Researcher: The target is a plasmid stabilization protein from unclassified Alphaproteobacteria, possibly just one domain of it, and the binder is a 94-residue minibinder.

Target sequence: MTVRVFASRLAKAETDEVEAFLEEHSPSAARRFVEAMARAYQLLSEHPDIGTMGDRPGTRRLVVGNYIVSYRRRGDNVEIFAVRDARRRDARF

Starting binder: MSEKEFEKIVEENKEAVKEALKEFVKNKESEDVLEKRFKKKFKGKGKILLQLFVLIAFGVEDPKEFLENLRKQLPPSKELDKILDEVEKELEKQ

Predicted complex (target, then binder):
């Protein structure tokens, strides 16, 4: 049994920004990031409870290299609501 | 996935886990190579574990950081901790 995984408008924008940044510096890294995110989507669809508990109740986090994919269960779906660089220390979250 | 289920997956795939992690940190290979080389050595639900390693490995160039991320991002496992200790020892010899 799999669940549907989708990104919020913000998380999609964040994902696109990471991809654009990587493409500017290393097209191969951008391609690998796209593949890594596709792998993360597949894994979450099959195992939505695989991530560690997030900062807020009901949220979870899955690490993709130096990025954190934050998500939550929404009924029969998983919503990715943030994709952020794990190395950032400011409190912008 | 419960801690008991994760521990069982690690135990059932412990030799594949040891080999994959040792080779990956030793050779500083990309995560694509990790999956391609070890895909057939992980069986059953062990393929989930390989996928987690590949995700955690993406874009992480420092093997010490990779191993730390494995400890932080995966459920607790006595067998996995033993394997990570072995891999860290071999890394420190380099």
């Amino acid at each position: 049994m799999t669940v549907r995984v989708f990104a919020s408008r913000l998380a999609k924008a964040e994902t696109d920004e990471v991809e654009a940044f990587l493409e500017e510096h290393s097209p191969s890294a951008a391609r690998r990031f796209v593949e890594a995110m596709a792998r993360a989507y597949q894994l979450l669809s099959e195992h939505p409870d695989i991530g560690t508990m997030g900062d807020r109740p009901g949220t979870r986090r899955l690490v993709v290299g130096n990025y954190i994919v934050s998500y939550r269960r929404r009924g029969d779906n998983v919503e990715i609501f943030a994709v952020r660089d794990a190395r950032r220390r400011d409190a912008r979250f | 996935m419960s801690e008991k289920e994760f521990e069982k997956i690690v135990e059932e795939n412990k030799e594949a886990v040891k080999e994959a992690l040792k080779e990956f940190v030793k050779n500083k290979e990309s995560e694509d190579v990790l999956e391609k080389r070890f895909k057939k050595k992980f069986k059953g639900k062990g393929k989930i574990l390989l996928q987690l390693f590949v995700l955690i490995a993406f874009g992480v160039e420092d093997p010490k950081e990779f191993l730390e991320n494995l400890r932080k991002q995966l459920p607790p496992s006595k067998e996995l901790d033993k394997i990570l200790d072995e891999v860290e020892k071999e890394l420190e010899k380099q």

What does the site look like?

Modeller: On the target, a helical face bearing Arg32, Ala36, Arg39, Ala40 and Leu43 combines with a loop around Ile50, a strand carrying Leu62 to Val64, and a loop at Gly65 and Asn66. All structures and outcomes here are computed, so experiments could tell a different story.

Researcher: Each step builds on the best so far, the working design. What do you predict N69R does to target engagement?

Modeller: Probably weakens it, so the starting design stays. Binder Asn69, on helix 4, only grazes target Gly65. Arginine hydrogen bonds to that residue's backbone and to target Asn66, while binder Val60 loses its packing against Gly65. The contacts alone don't explain why this trade is unfavourable.

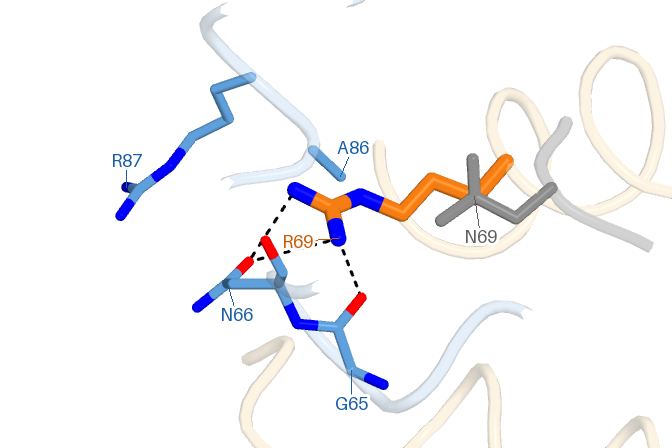
N69R near target Gly65, Asn66, Ala86 and Arg87, with the old side chain gray, the new one orange and target residues blue. These views use one predicted model apiece and draw its polar contacts as dashes; the discussion ignores those that don't recur across predictions.

Researcher: In what direction, if any, would G59S move binding?

Modeller: Downward, in the prediction, and it is dropped. Binder Gly59 sits in a loop and makes a backbone hydrogen bond to target Asn66. Serine loses that bond and merely brushes target Arg32 and Asn66. The loop may need a backbone shape that glycine adopts more easily.

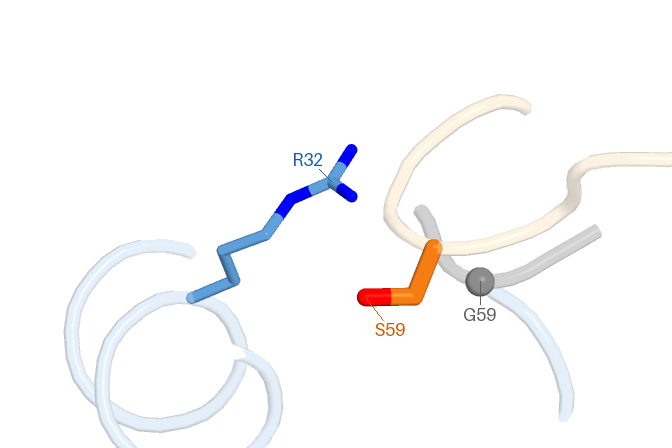
G59S beside target Arg32.

Researcher: With L55W, is binding tightened or loosened?

Modeller: Greatly loosened, by the look of the model, so leucine stays. Binder Leu55, on helix 3, nestles against target Ala36, Arg39, Ala40 and Leu62, and its backbone hydrogen bonds to that of target Gly65. With tryptophan, no reliable bound arrangement emerges. The large ring system is presumably a poor fit for that pocket.

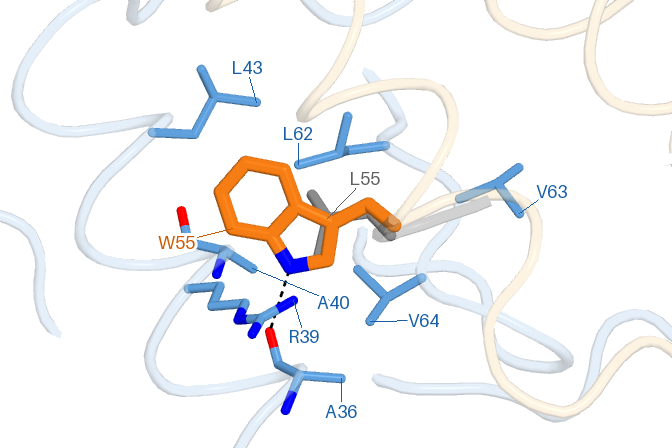
L55W among target Ala36, Arg39, Ala40, Leu43 and Leu62.

Researcher: Does L52M favour or disfavour binding?

Modeller: It is predicted to disfavour it and is set aside. Binder Leu52, also on helix 3, rests on target Leu43 and Ile50, whereas methionine keeps only Ile50. The salt bridge to target Arg39 also passes from binder Glu35 to binder Asp32. Thinner hydrophobic packing may contribute to the decline.

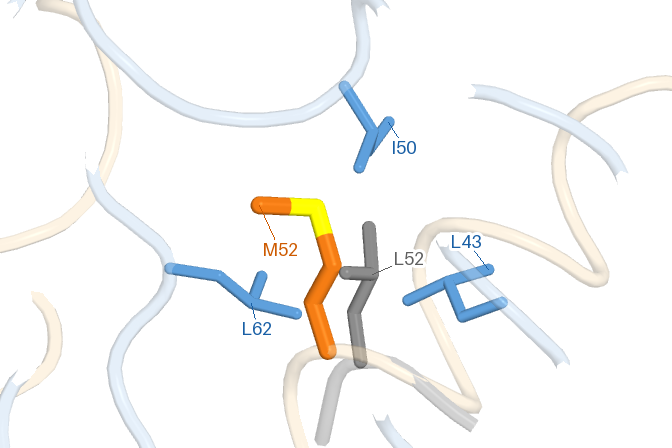
L52M with target Leu43, Ile50 and Leu62.

Researcher: The L55K variant and the working design bind about equally. True or false?

Modeller: False; the variant is expected to bind far worse and is discarded. The model cannot place it on the target with confidence. Lysine would bring a positive charge into leucine's largely nonpolar pocket, next to target Arg39, which is probably costly.

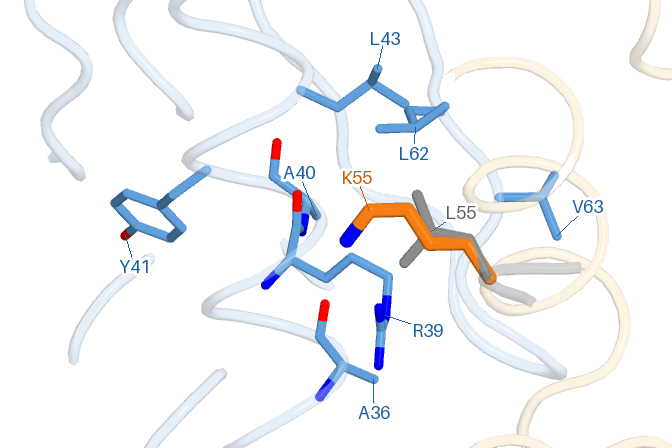
L55K laid onto the earlier design's pose, near target Ala36, Arg39, Ala40 and Leu62.

Researcher: Does L52Y hurt binding?

Modeller: No, it helps in the prediction, and this becomes the working design. Tyrosine retains leucine's contacts with target Leu43 and Ile50, extends to Leu62 and Val63, and hydrogen bonds to the Val63 backbone. A ring tipped with a hydroxyl seems well suited to spanning this patch and reaching the strand. Elsewhere, binder Ile56 settles against target Val63, binder Asp32 pairs with target Arg39, and binder Phe58 shifts from target Phe33 and Val64 toward target Glu35.

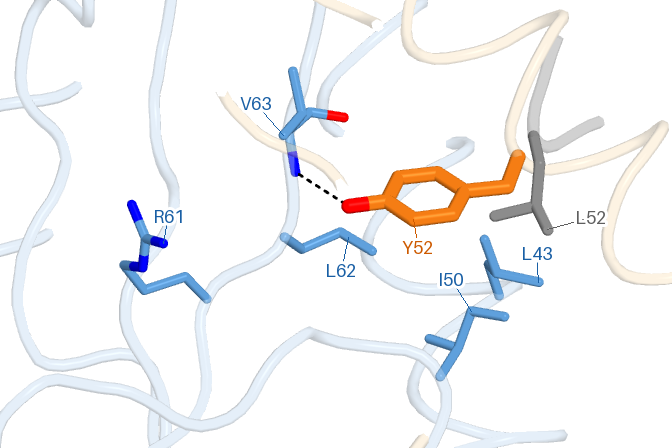
L52Y with target Leu43, Ile50, Leu62 and Val63.

Researcher: What consequence do you predict for N69A?

Modeller: Probably much weaker engagement, so asparagine remains. In the present working design, binder Asn69 hydrogen bonds to target Asn66 and the Gly65 backbone. Alanine makes no lasting contact, and binder Tyr52 also loses its hold on target Val63. Arginine offered similar bonds earlier without benefit, so asparagine's short reach may matter along with its polarity.

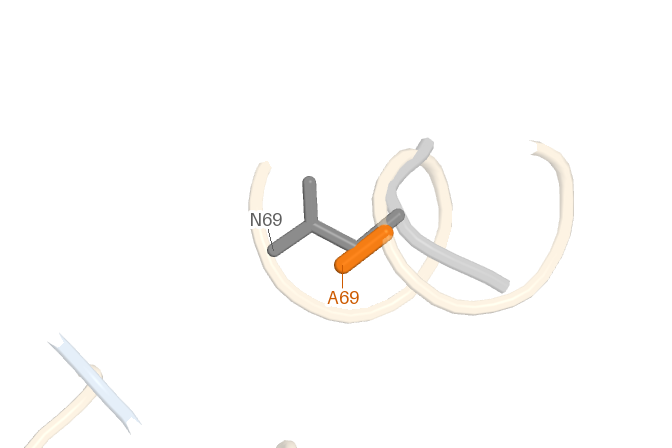
N69A, with the old binder laid onto the new pose and no target residue close enough to be drawn.

Researcher: Which way, if any, would F58P move binding?

Modeller: Sharply downward, by prediction, and it is not kept. Binder Phe58, in the loop after helix 3, lies against target Arg32, Glu35, Ala36 and Arg39. The proline variant has no dependable docked structure. Proline restricts the backbone and lacks an amide hydrogen, which may distort this loop.

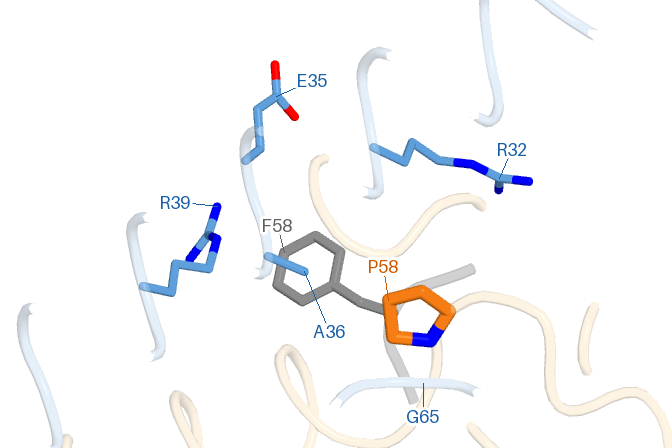
F58P near target Arg32, Glu35, Ala36, Arg39 and Gly65.

Researcher: With L55A, I56K and L74M together, is binding tightened or loosened?

Modeller: Much loosened, going by the model, and none carries forward. Beforehand, binder Leu55 fills its pocket, Ile56 leans on target Val63, and Leu74, in a loop, skims target Thr52. Afterwards, the binder's placement is uncertain. Alanine could leave a cavity and lysine puts a charge by a nonpolar neighbour, but the effects cannot be separated.

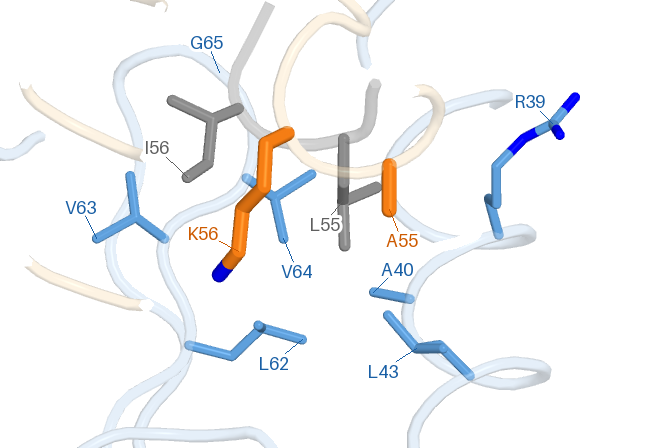
L55A and I56K near target Arg39, Ala40, Leu43, Leu62 and Val63.

Researcher: Does the combination of D32N, V54Y and L55V favour or disfavour binding?

Modeller: The prediction strongly disfavours it, so the working design stands. On binder helix 2, Asn32 gives up aspartate's salt bridge to target Arg39. Binder Tyr54 packs against target Glu35 and Arg39 and hydrogen bonds to the former, where valine hardly made contact. Binder Val55 keeps the backbone bond and touches target Leu43, but loses target Ala36, Ala40 and Leu62. An underfilled pocket is a plausible cause, though no single replacement can be blamed.

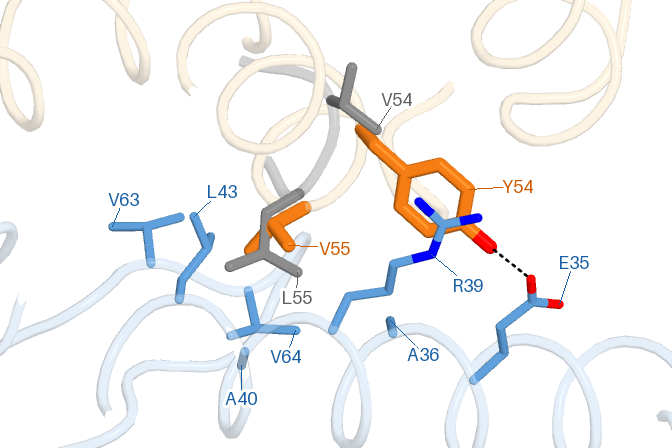
L55V and V54Y with target Glu35, Ala36, Arg39, Ala40 and Leu43.

Researcher: A variant with I48T, L55P and L74Y binds about as well as the working design. True or false?

Modeller: False; its predicted binding is far worse, and all three are dropped. The original residues meet target His47 through binder Ile48, the pocket through Leu55 and, faintly, target Thr52 through Leu74. The variant yields no trustworthy complex. Proline could disrupt helix 3 as well as the pocket packing, but it is not tested alone.

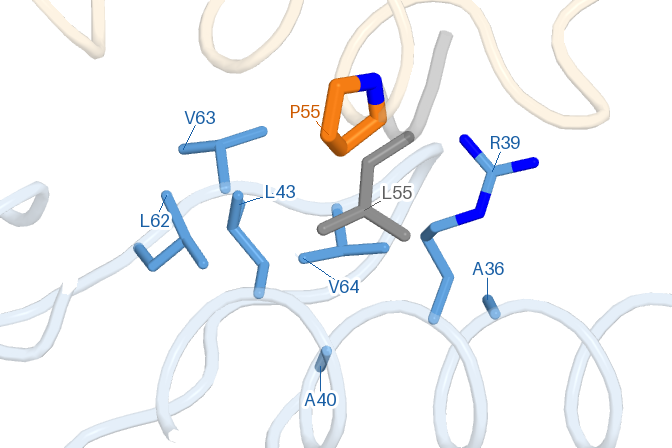
L55P among target Ala36, Arg39, Ala40, Leu43 and Leu62.

Researcher: Does L55Q hurt binding?

Modeller: Yes, badly, according to the model, so leucine stays. Again no bound position is convincing. Glutamine is near leucine in size and uncharged, which suggests that the pocket needs nonpolar character as well as the appropriate volume.

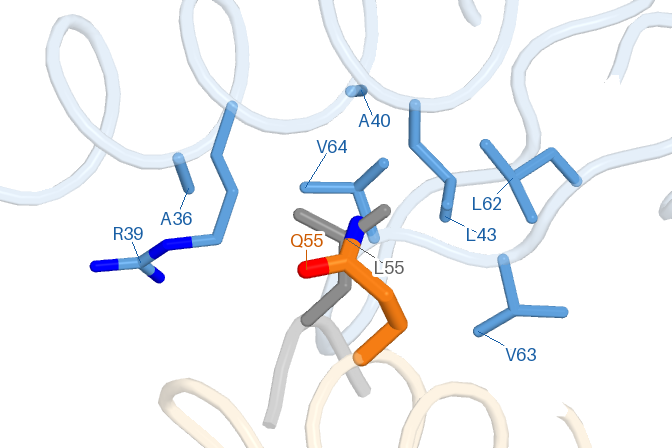
L55Q among target Ala36, Arg39, Ala40, Leu62 and Val64.

Researcher: What do you predict for engagement with E31V, Y52L and I56L?

Modeller: Probably much weaker, and the set is discarded. Binder Val31 cannot form glutamate's salt bridge to target Arg32. Binder Leu52 keeps target Leu43 and Ile50 but surrenders tyrosine's contacts with the strand, while Leu56 still touches target Val63. Binder Asn69 also loses its bond to target Gly65. Reversing the earlier tyrosine gain probably contributes, though its share is unknown.

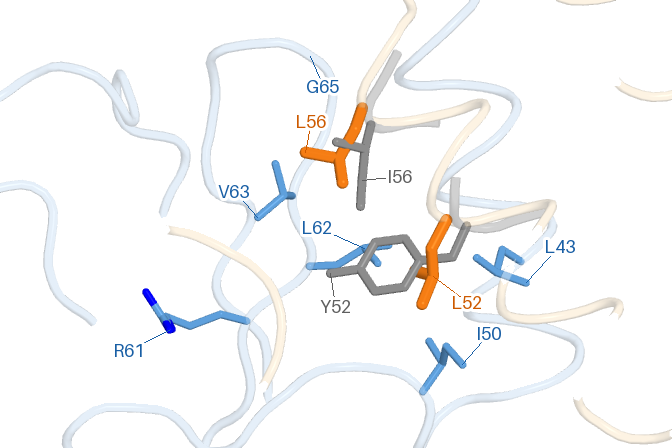
Y52L and I56L with target Leu43, Ile50, Leu62 and Val63.

Researcher: In what direction, if any, would F58G move binding?

Modeller: Upward, in the prediction, making this the working design. Phenylalanine's packing on the target helix gives way to glycine's faint contacts with target Arg32, Phe33, Ala36, Val64 and Gly65. Binder Ala57 gains a backbone hydrogen bond to target Arg32, Val54 packs against target Arg39, and Tyr52 bonds to the target Ile50 backbone, though binder Met1, Glu35 and Ile48 lose contacts. Unlike rigid proline, glycine may let the loop settle into a better fit.

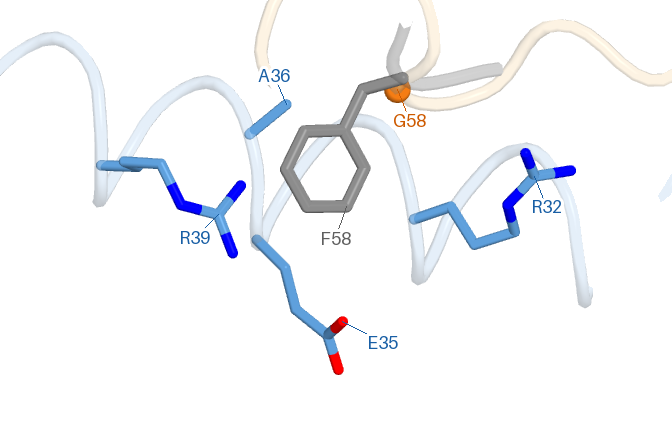
F58G beside target Arg32, Glu35, Ala36 and Arg39.

Researcher: With D32F, Y52R and E65Q, is binding tightened or loosened?

Modeller: Tightened, by the look of the model, and all three enter the working design. Binder Phe32 trades aspartate's salt bridge for packing on target Arg32, Glu35 and Arg39, whose long side chains offer nonpolar surface. Binder Glu35 resumes the bridge to target Arg39, and binder Met1 and Ile48 pack against target Ile50 and His47, respectively.

Yet binder Arg52 only grazes target Ile50, Thr52 and Leu62, where tyrosine packed. Binder Gln65, on helix 4, loses glutamate's hydrogen bond to target Asn66 and salt bridge to target Arg87. Phe32 might outweigh these losses, but no variant isolates it.

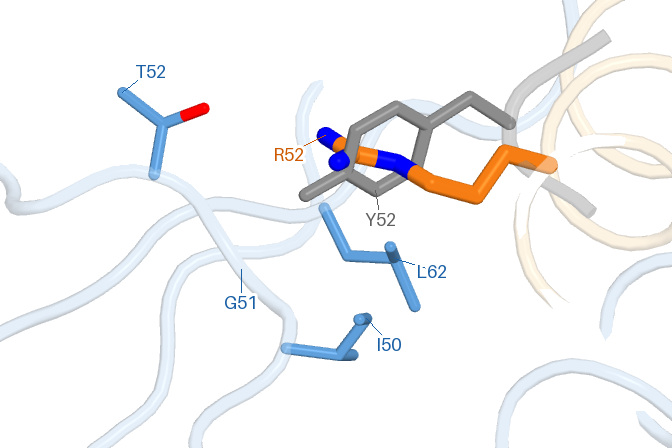
Y52R near target Ile50, Gly51, Thr52 and Leu62.

Researcher: Does G58M favour or disfavour binding?

Modeller: It is predicted to disfavour it heavily, so glycine stays. Methionine packs against the target residues glycine only skimmed, plus target Tyr67. However, binder Ala57 loses its bond to target Arg32, Leu55 its contact with target Arg39, and Ile56 its contact with target Val63. Bulk here seems to gain local packing at the neighbours' expense.

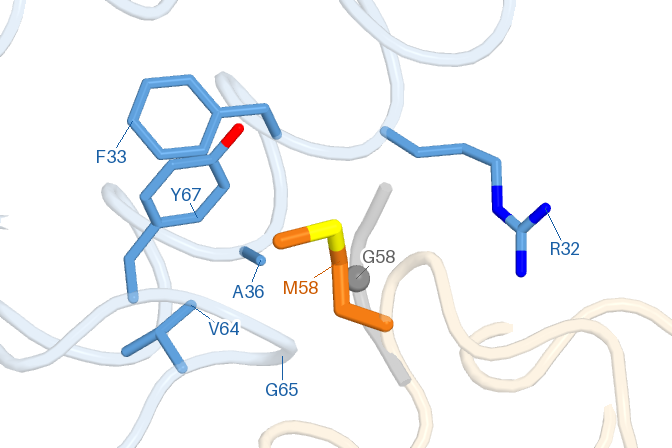
G58M with target Arg32, Phe33, Ala36, Val64, Gly65 and Tyr67.

Researcher: Which design is best overall?

Modeller: The one carrying D32F, L52R, F58G and E65Q relative to the start. It is predicted to bind far better than the starting design, with a confidently modelled interface.

Final binder: MSEKEFEKIVEENKEAVKEALKEFVKNKESEFVLEKRFKKKFKGKGKILLQRFVLIAGGVEDPKQFLENLRKQLPPSKELDKILDEVEKELEKQ

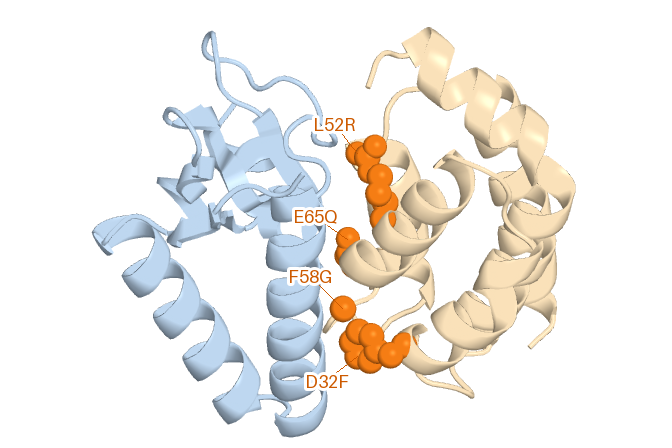
The final complex, with the target pale blue, the binder pale orange and side chains that differ from the start as orange spheres.

Researcher: What does this target want from a binder?

Modeller: The predictions favour leucine at binder position 55, in the pocket of target Ala36, Arg39, Ala40 and Leu62. They favour glycines at binder positions 58 and 59, and Asn69 bonding to target Gly65 and Asn66. In the best design, binder Glu31 and Glu35 pair with target Arg32 and Arg39, while binder Ile48 and Ile56 cover target Ile50 and Val63.

At binder position 52, tyrosine is favoured over leucine, and leucine over methionine. Arg52, Phe32 and Gln65 are supported only as a group. The predictions argue against bulky, charged or polar replacements for Leu55, and probably smaller ones too, and against proline or bulk at 58. Added contacts seem worthwhile only when the surrounding interface survives them.